Design review of a minibinder against dTDP-4-dehydrorhamnose 3,5-epimerase

The target is dTDP-4-dehydrorhamnose 3,5-epimerase from Eubacteriales, an enzyme of dTDP-rhamnose biosynthesis. The site is formed mostly by strands and loops.

Target sequence: MYKINKTNIEGPIEIIPNIFTDHRGVSIKPFHSDTFKRLGLEYDFNEDLMVTSNKGVLRGLHLQKPPYEQAKLIYCVKGSIFDVAVDVRKESLTYGQYACFYIDAKKHNIVYIPAGFAHGYLVIEDDTTVIYKMSSIYSPSHEDGIRWDSINIPWPIKEPILSEKDNKLPPFNSFISEF

Starting binder, 67 residues: GRRRRRRREVVIEEEVNDDNYAEALKKIYEKGQEISSSSSSSYSFSWFFDPETGKMVLLLKVTVYSD

In silico complex, binder last:
Amino acid sequence: MYKINKTNIEGPIEIIPNIFTDHRGVSIKPFHSDTFKRLGLEYDFNEDLMVTSNKGVLRGLHLQKPPYEQAKLIYCVKGSIFDVAVDVRKESLTYGQYACFYIDAKKHNIVYIPAGFAHGYLVIEDDTTVIYKMSSIYSPSHEDGIRWDSINIPWPIKEPILSEKDNKLPPFNSFISEF
Amino acid sequence: GRRRRRRREVVIEEEVNDDNYAEALKKIYEKGQEISSSSSSSYSFSWFFDPETGKMVLLLKVTVYSD
């Protein structure tokens, strides 16, 4: 059903779905609740977000604090991103380390990020559209984040385009995790 | 317990700059997919300055496990 690629960090994974092709085109199932349940992944997603951005835009690193923590399922319907998850689980052997992924609509790959991670991405192509499925709805009073350049993430460019809010996020060395 | 897992690591490198990073990421991911054919793989992206060439390099380490 799904091929799973892991990282050196327990939790975040790349998911490669079965790809069904016929004379009309292509279909994939980015999410299947019974299969996600059997794999021990979050399977109760309560909010979807669709974002379109141009090459060089960086969004993140974002999370929501308990009890509004979020597992996320992330994929592109057009274009591609360099995607990053930073482990902020206080008791994790990999706290402060990160996993990176390349997500591309033409590859049909999907990334799952459990709760306890700060998330962000760099947009690789113009007119890239990213879909998020999230386990908890947006809660502005529970927003938290880490500045993109404060944790040695191997972003492939030096001067990404950020929102003012994202540019003002605290550095990792002053971040206080509630996970 | 598990028996001793065999592992091999493959390192793939691409020089990067603001003009080519999209192509470099696509290329390095495709090479990584060719090496990784099972669910027992892990990927690690990093970058470094190469003092021999004077250029920034994107690195993908692919760890492949086999029994």
């Amino acid at each position: 059903m799904y091929k799973i690629n892991k990282t050196n960090i327990e939790g975040p994974i790349e998911i490669i779905p079965n790809i069904f092709t016929d004379h009309r085109g292509v279909s994939i199932k980015p999410f299947h609740s019974d299969t996600f349940k059997r794999l021990g992944l979050e399977y109760d997603f309560n909010e979807d977000l669709m974002v379109t951005s141009n090459k060089g835009v960086l969004r993140g690193l974002h999370l929501q604090k308990p009890p509004y923590e979020q597992a996320k399922l992330i994929y592109c319907v057009k274009g591609s991103i360099f995607d990053v998850a930073v482990d902020v689980r206080k008791e994790s052997l990999t706290y402060g380390q990160y996993a990176c992924f390349y997500i591309d609509a033409k590859k049909h790959n999907i990334v799952y990020i459990p709760a306890g991670f700060a998330h962000g991405y760099l947009v690789i192509e113009d007119d890239t559209t990213v879909i998020y499925k999230m386990s908890s709805i947006y809660s502005p009073s529970h927003e938290d984040g880490i500045r993109w350049d404060s944790i040695n993430i191997p972003w492939p460019i030096k001067e990404p385009i950020l929102s003012e809010k994202d540019n003002k996020l605290p550095p990792f060395n002053s971040f206080i995790s509630e996970f | 317990g598990r028996r001793r897992r065999r592992r091999r690591e493959v390192v793939i490198e691409e020089e990067v700059n603001d003009d080519n990073y999209a192509e470099a990421l696509k290329k390095i991911y495709e090479k990584g997919q060719e090496i990784s054919s099972s669910s027992s793989s892990s990927y690690s992206f990093s970058w470094f300055f190469d003092p021999e060439t004077g250029k920034m390099v994107l690195l993908l380490k692919v760890t492949v496990y086999s029994d």

All structures and binding outcomes here are computed, not measured. Each round edits the best binder so far, called the reference. The first reference is the starting design, which has no reliable placement on the target.

Round 1. Relative to the reference, Y21I+L25F is predicted to bind worse. Both edits change hydrophobic side chains in the binder's first helix. Neither design settles into a dependable pose, so contacts cannot explain the decline, and the edits are dropped.

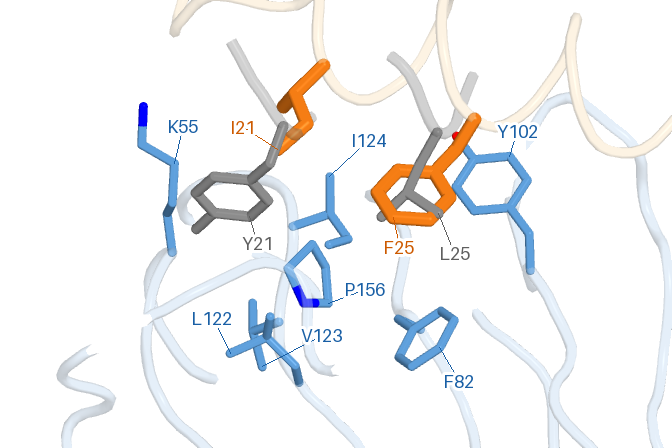
Y21I+L25F near target Phe82, Tyr102 and Ile124, with old side chains gray, new ones orange and target residues blue. In every panel, a dashed line is a polar contact in that particular model; the text follows the consensus of the predictions, so the two can differ.

Round 2. Grafting Y21W+W47M onto the reference improves its predicted grip on the target. A defined pose emerges, with binder Trp21 against target Lys55, Leu122, Ile124, Pro156 and Ile157. Met47, on the binder's second strand, meets target Pro154 and Pro156. The broad indole plausibly suits this largely nonpolar patch, though neither edit is tested alone. Both are kept.

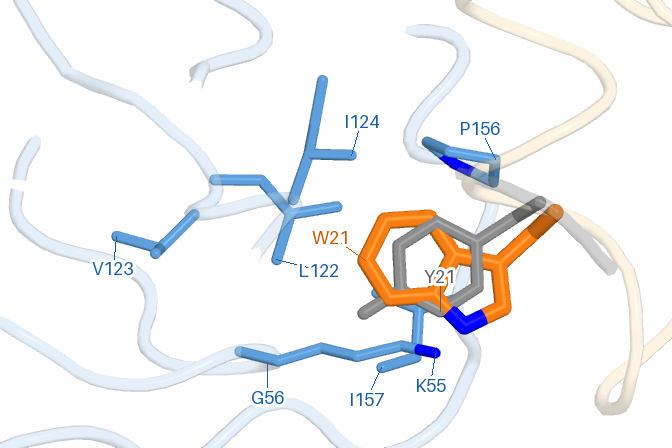
Y21W among target Lys55, Leu122, Ile124, Pro156 and Ile157.

Round 3. With A22I+S42T, predicted binding weakens. In the reference, helical Ala22 grazes target Lys55 and Ile124, while strand residue Ser42 hydrogen-bonds to the backbone of target Thr7. The variant cannot be placed reliably, perhaps because branched side chains crowd these spots. The reference stands.

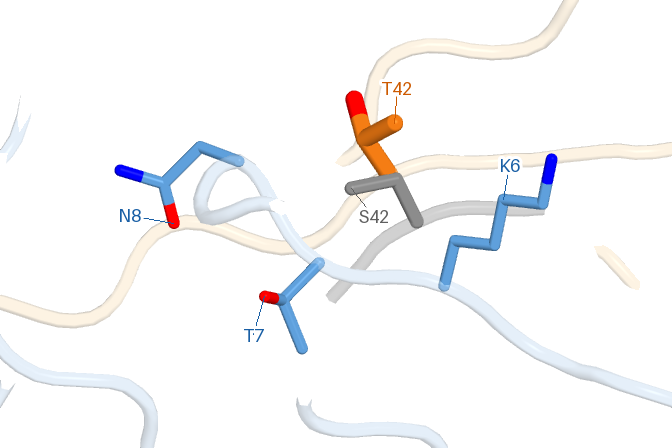
S42T beside target Lys6, Thr7 and Asn8.

Round 4. Against the reference, Y29P+F45Y is expected to bind far worse. Beforehand, binder Tyr29 hydrogen-bonds to target Glu14 and Asn109 and rests on Tyr102, while binder Phe45 covers target Phe82 and Cys100. The variant loses its defined pose and is dropped. Proline removes the hydrogen-bonding side chain and may disrupt the helix, making it the likelier cause.

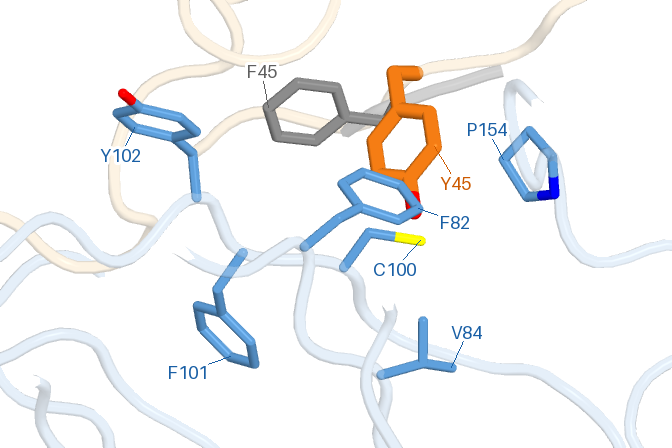
F45Y, overlaid on the earlier design's pose, near target Phe82 and Cys100.

Round 5. Adding D18I loosens the reference's modelled grip. Asp18 lies in a binder loop without a lasting target contact, yet the pose becomes uncertain when it is replaced. The contacts do not explain this, and the edit is discarded.

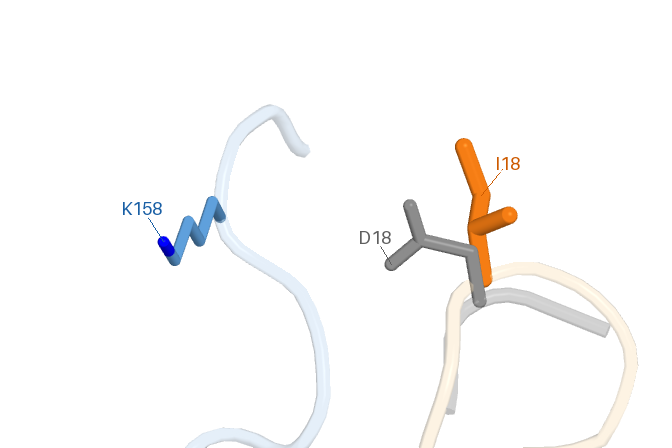
D18I with target Lys158.

Round 6. With D18L, computed binding weakens. A second hydrophobic replacement again leaves the placement unsettled. Aspartate may help through its charge or by shaping the binder's loop, and it stays.

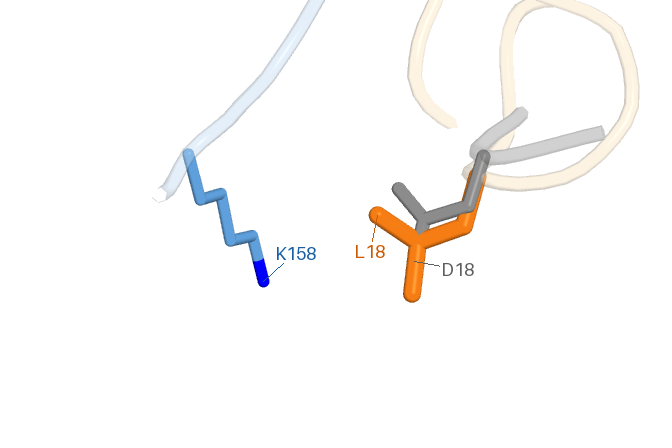
D18L with target Lys158.

Round 7. Relative to the reference, A22W+S42L is predicted to bind worse. Tryptophan adds bulk where binder Ala22 skims target Lys55 and Ile124, and leucine removes the hydroxyl beside target Thr7. No clear pose remains. As in round 3, at least one position seems to prefer its small residue, so both are left unchanged.

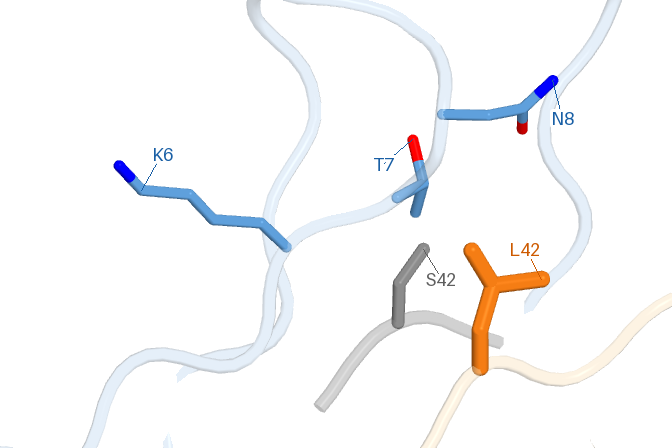
S42L beside target Lys6, Thr7 and Asn8.

Round 8. Grafting F45W onto the reference greatly improves its predicted grip. Trp45, on the binder's second strand, lies against target Phe82 and Cys100 as phenylalanine did, and binder Tyr29 gains contact with target Lys107. The larger ring probably covers the same hydrophobic surface more fully. This single edit earns the credit and is carried forward.

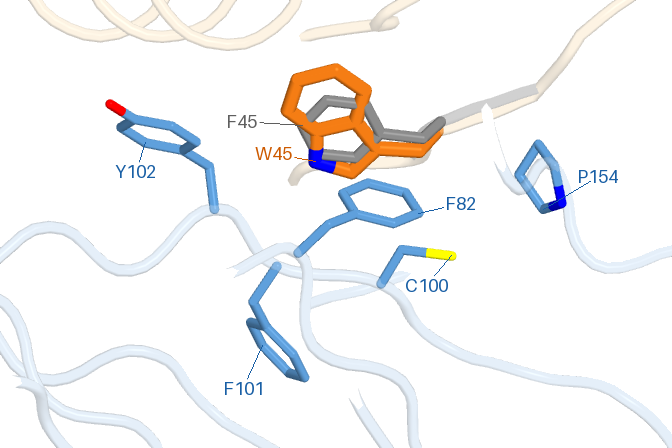
F45W with target Phe82, Cys100 and Tyr102.

Round 9. With E30D+S44L, modelled binding holds about steady. In the binder's helix, the shorter Asp30 preserves the salt bridge to target Lys107. On the strand, Leu44 only brushes target Asn8, as serine did, so its added nonpolar surface seems to go unused. Binder Leu25 loses contact with target Pro156. Neither edit is adopted.

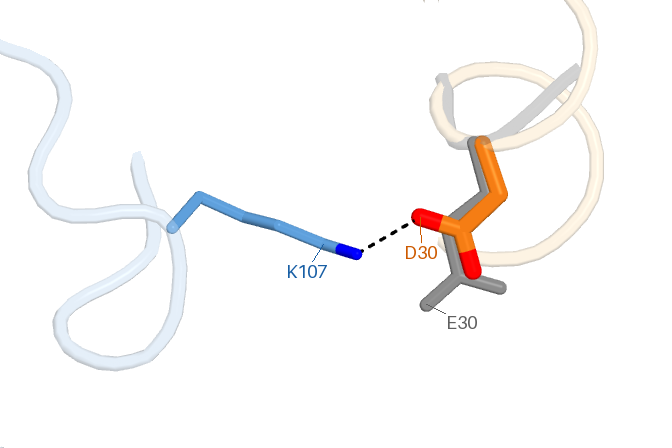
E30D with target Lys107.

Round 10. Compared with the reference, Y29H+W45I is expected to bind far worse. The variant has no trustworthy pose and is dropped. Histidine may be too short to reach target Glu14 and Asn109, and isoleucine offers no ring to target Phe82 and Cys100. Either loss could be responsible.

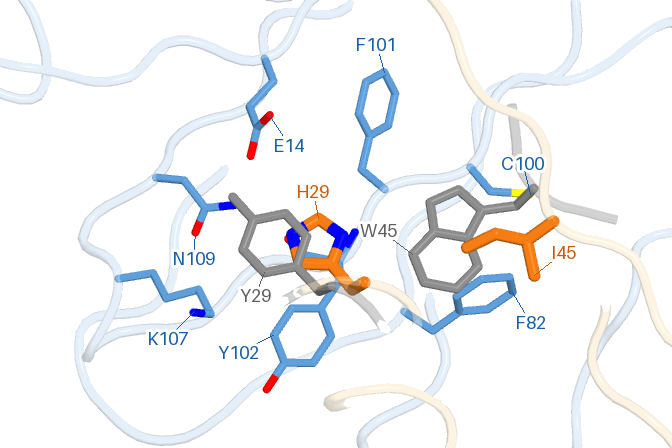
Y29H+W45I with target Glu14, Phe82, Cys100 and Asn109.

Round 11. Adding L25V+S41V tightens the reference's predicted grip. Binder Val25 gives up target Phe82 but retains Tyr102, Ile124 and Pro156. Val41, on the binder's second strand, keeps the backbone hydrogen bond to target Lys6 and adds packing against Asn5. Binder Trp21 now reaches target Gly56, and binder Lys26 meets target Ile124 and pairs with Glu125. Valine's preference for strands may contribute. Both edits are kept.

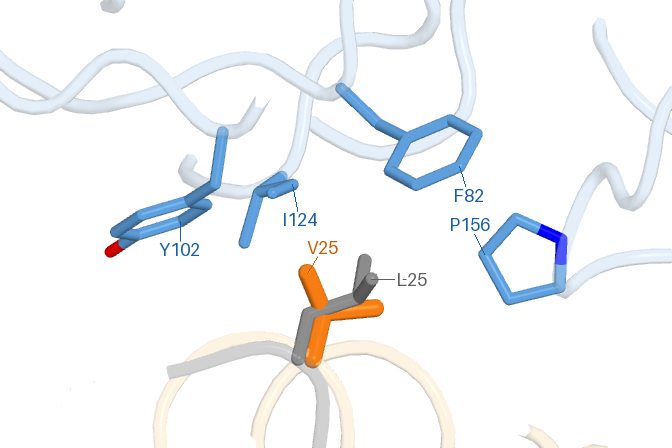
L25V among target Phe82, Tyr102, Ile124 and Pro156.

Round 12. With W45M+S46W, predicted binding weakens sharply. Binder Met45 still touches target Phe82 and Cys100 and adds Pro154, while binder Trp46 only skims target Tyr98 and Pro154. Binder Val16 gains target Pro156, but binder Glu30 loses its salt bridge. A flexible chain may be a poor substitute for a flat ring, though the neighboring bulk could also hurt. The reference stands.

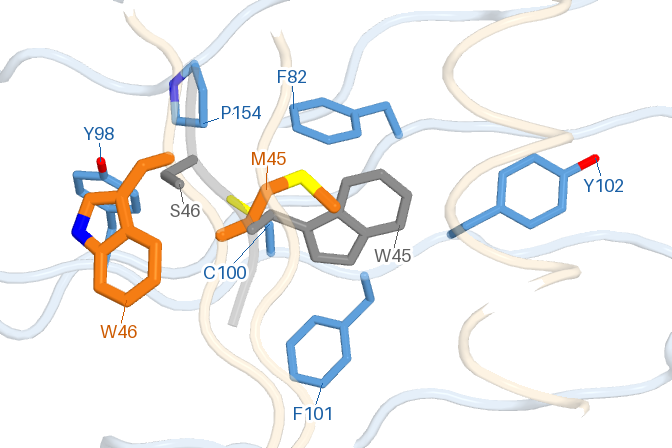
W45M+S46W near target Phe82, Tyr98, Cys100 and Pro154.

Round 13. Relative to the reference, E30K+Y43I is predicted to bind about the same. Charge reversal removes the salt bridge to target Lys107, suggesting that it is dispensable. Binder Ile43 keeps the backbone bond to target Lys6 and trades Asn5 for Phe101, which may offset the losses. Binder Ser42 gives up its bond to target Thr7. The edits are not retained.

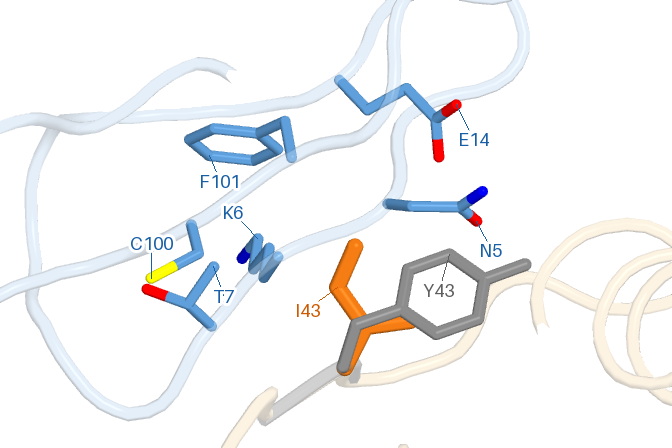
Y43I with target Asn5, Lys6 and Phe101.

Round 14. Grafting E30D+W45Y onto the reference leaves its modelled grip essentially unchanged. Binder Asp30 pairs with target Lys107, and binder Tyr45 still covers target Phe82 and Cys100. Binder Val16 and Ser44 pick up target Pro156 and Asn8, respectively. Tyrosine appears a workable ring here, which points further to proline in round 4. The reference keeps Glu30 and Trp45.

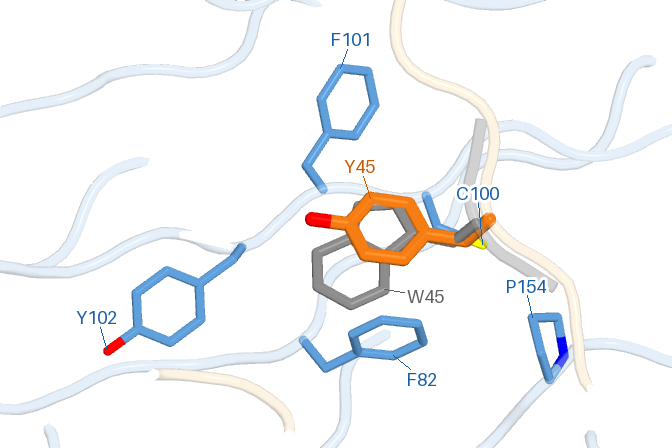
W45Y with target Phe82, Cys100 and Tyr102.

Round 15. With V41T+Y43L, computed binding weakens. Both strand positions keep their backbone bonds to target Lys6 but stop packing against Asn5. New hydrogen bonds, from binder Thr41 to target Asn5 and from the backbone of binder Ser37 to target Lys3, apparently fail to compensate. The pair is dropped.

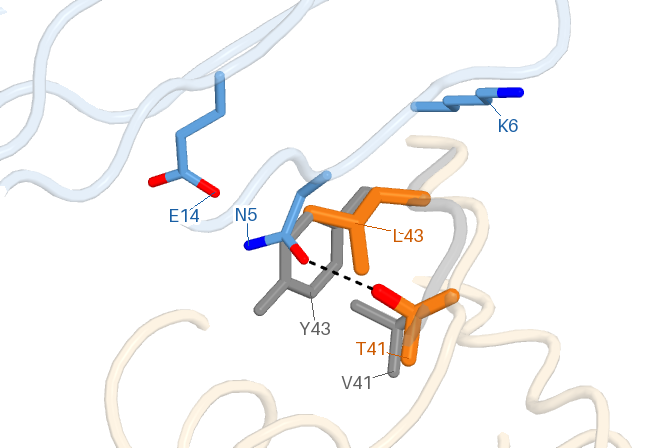
V41T+Y43L beside target Asn5, Lys6 and Glu14.

Round 16. Against the reference, V41S+L58I is expected to bind worse. Binder Ser41 holds the backbone bond but loses packing against target Asn5. Ile58, on the binder's third strand, stays marginal to target Pro154 and Pro156. Binder Val25 and Lys26 lose target Ile124, while binder Tyr29 gains packing with target Glu14. This adds indirect support for valine at position 41, and neither edit is kept.

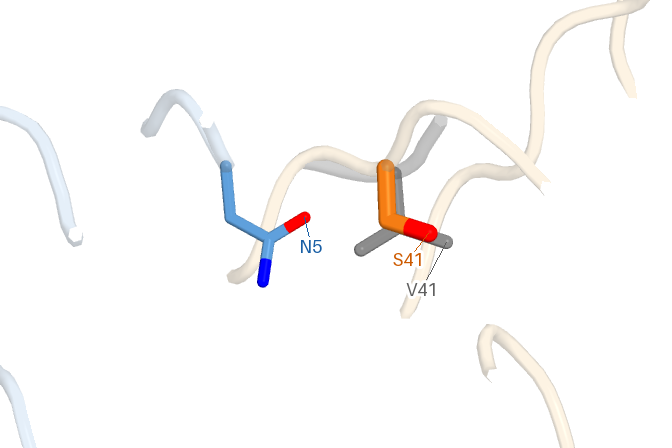
V41S with target Asn5.

Round 17. Adding S37G+S40E improves the reference's predicted grip. Both sit in a binder loop. Glu40 forms a salt bridge to target Lys6 where serine had no steady partner, and binder Gly37 still only grazes target Lys3. Binder Tyr29, Ser42 and Ser44 gain packing with target Glu14, Lys6 and Asn8, respectively. Binder Lys26 loses target Ile124 and Glu125, and binder Ser36 loses its backbone bond to target Lys3. The new charge pair is a plausible cause, though it is not isolated. Both edits are kept.

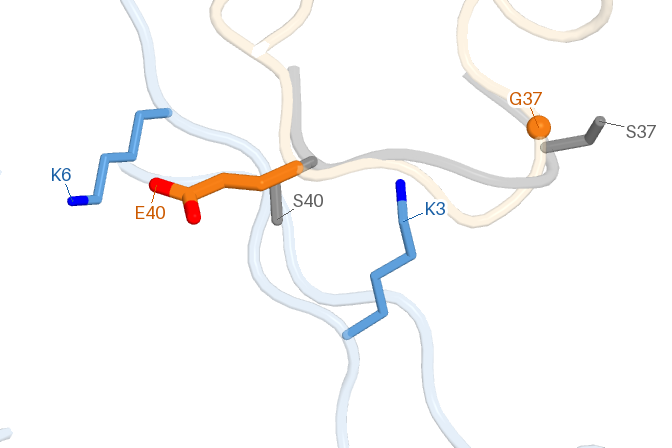
S37G+S40E with target Lys3 and Lys6.

The best design comes from round 17 and carries Y21W+L25V+S37G+S40E+S41V+F45W+W47M. It has a confidently modelled interface and is predicted to bind far better than the start.

Final sequence: GRRRRRRREVVIEEEVNDDNWAEAVKKIYEKGQEISGSSEVSYSWSMFFDPETGKMVLLLKVTVYSD

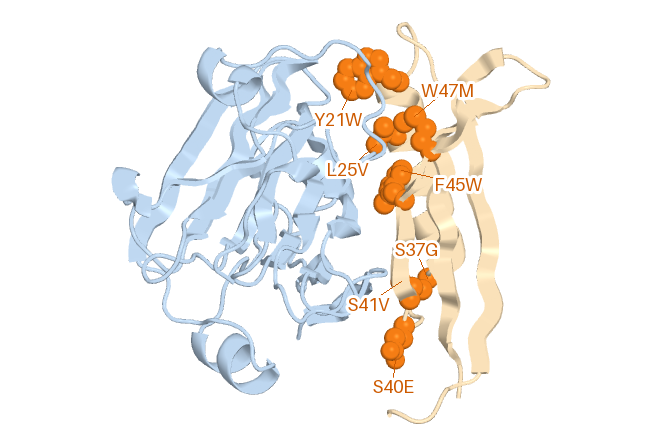
The final complex, with the target pale blue, the binder pale orange and side chains that differ from the start as orange spheres.

The predictions favor aromatic anchors on this target's nonpolar surface. The clearest evidence is at binder position 45, over target Phe82 and Cys100, where tryptophan far outperforms phenylalanine and tyrosine appears comparable to tryptophan. Binder Trp21 covers the patch around target Leu122, Ile124 and Pro156, supported by the binder's hydrophobic Val25 and Met47. Binder Tyr29 offers a ring to target Tyr102 and hydrogen bonds to Glu14 and Asn109.

They also favor a binder strand paired with the backbone of target Lys6 through positions 41 and 43, with valine at 41 against target Asn5 and an acidic residue at 40. Binder positions 30 and 44 appear tolerant. Avoid branched hydrophobic replacements for binder Asp18. On the weaker evidence of paired edits, also avoid enlarging binder Ala22 and Ser42, replacing Tyr29, making position 41 polar or removing the ring at 45.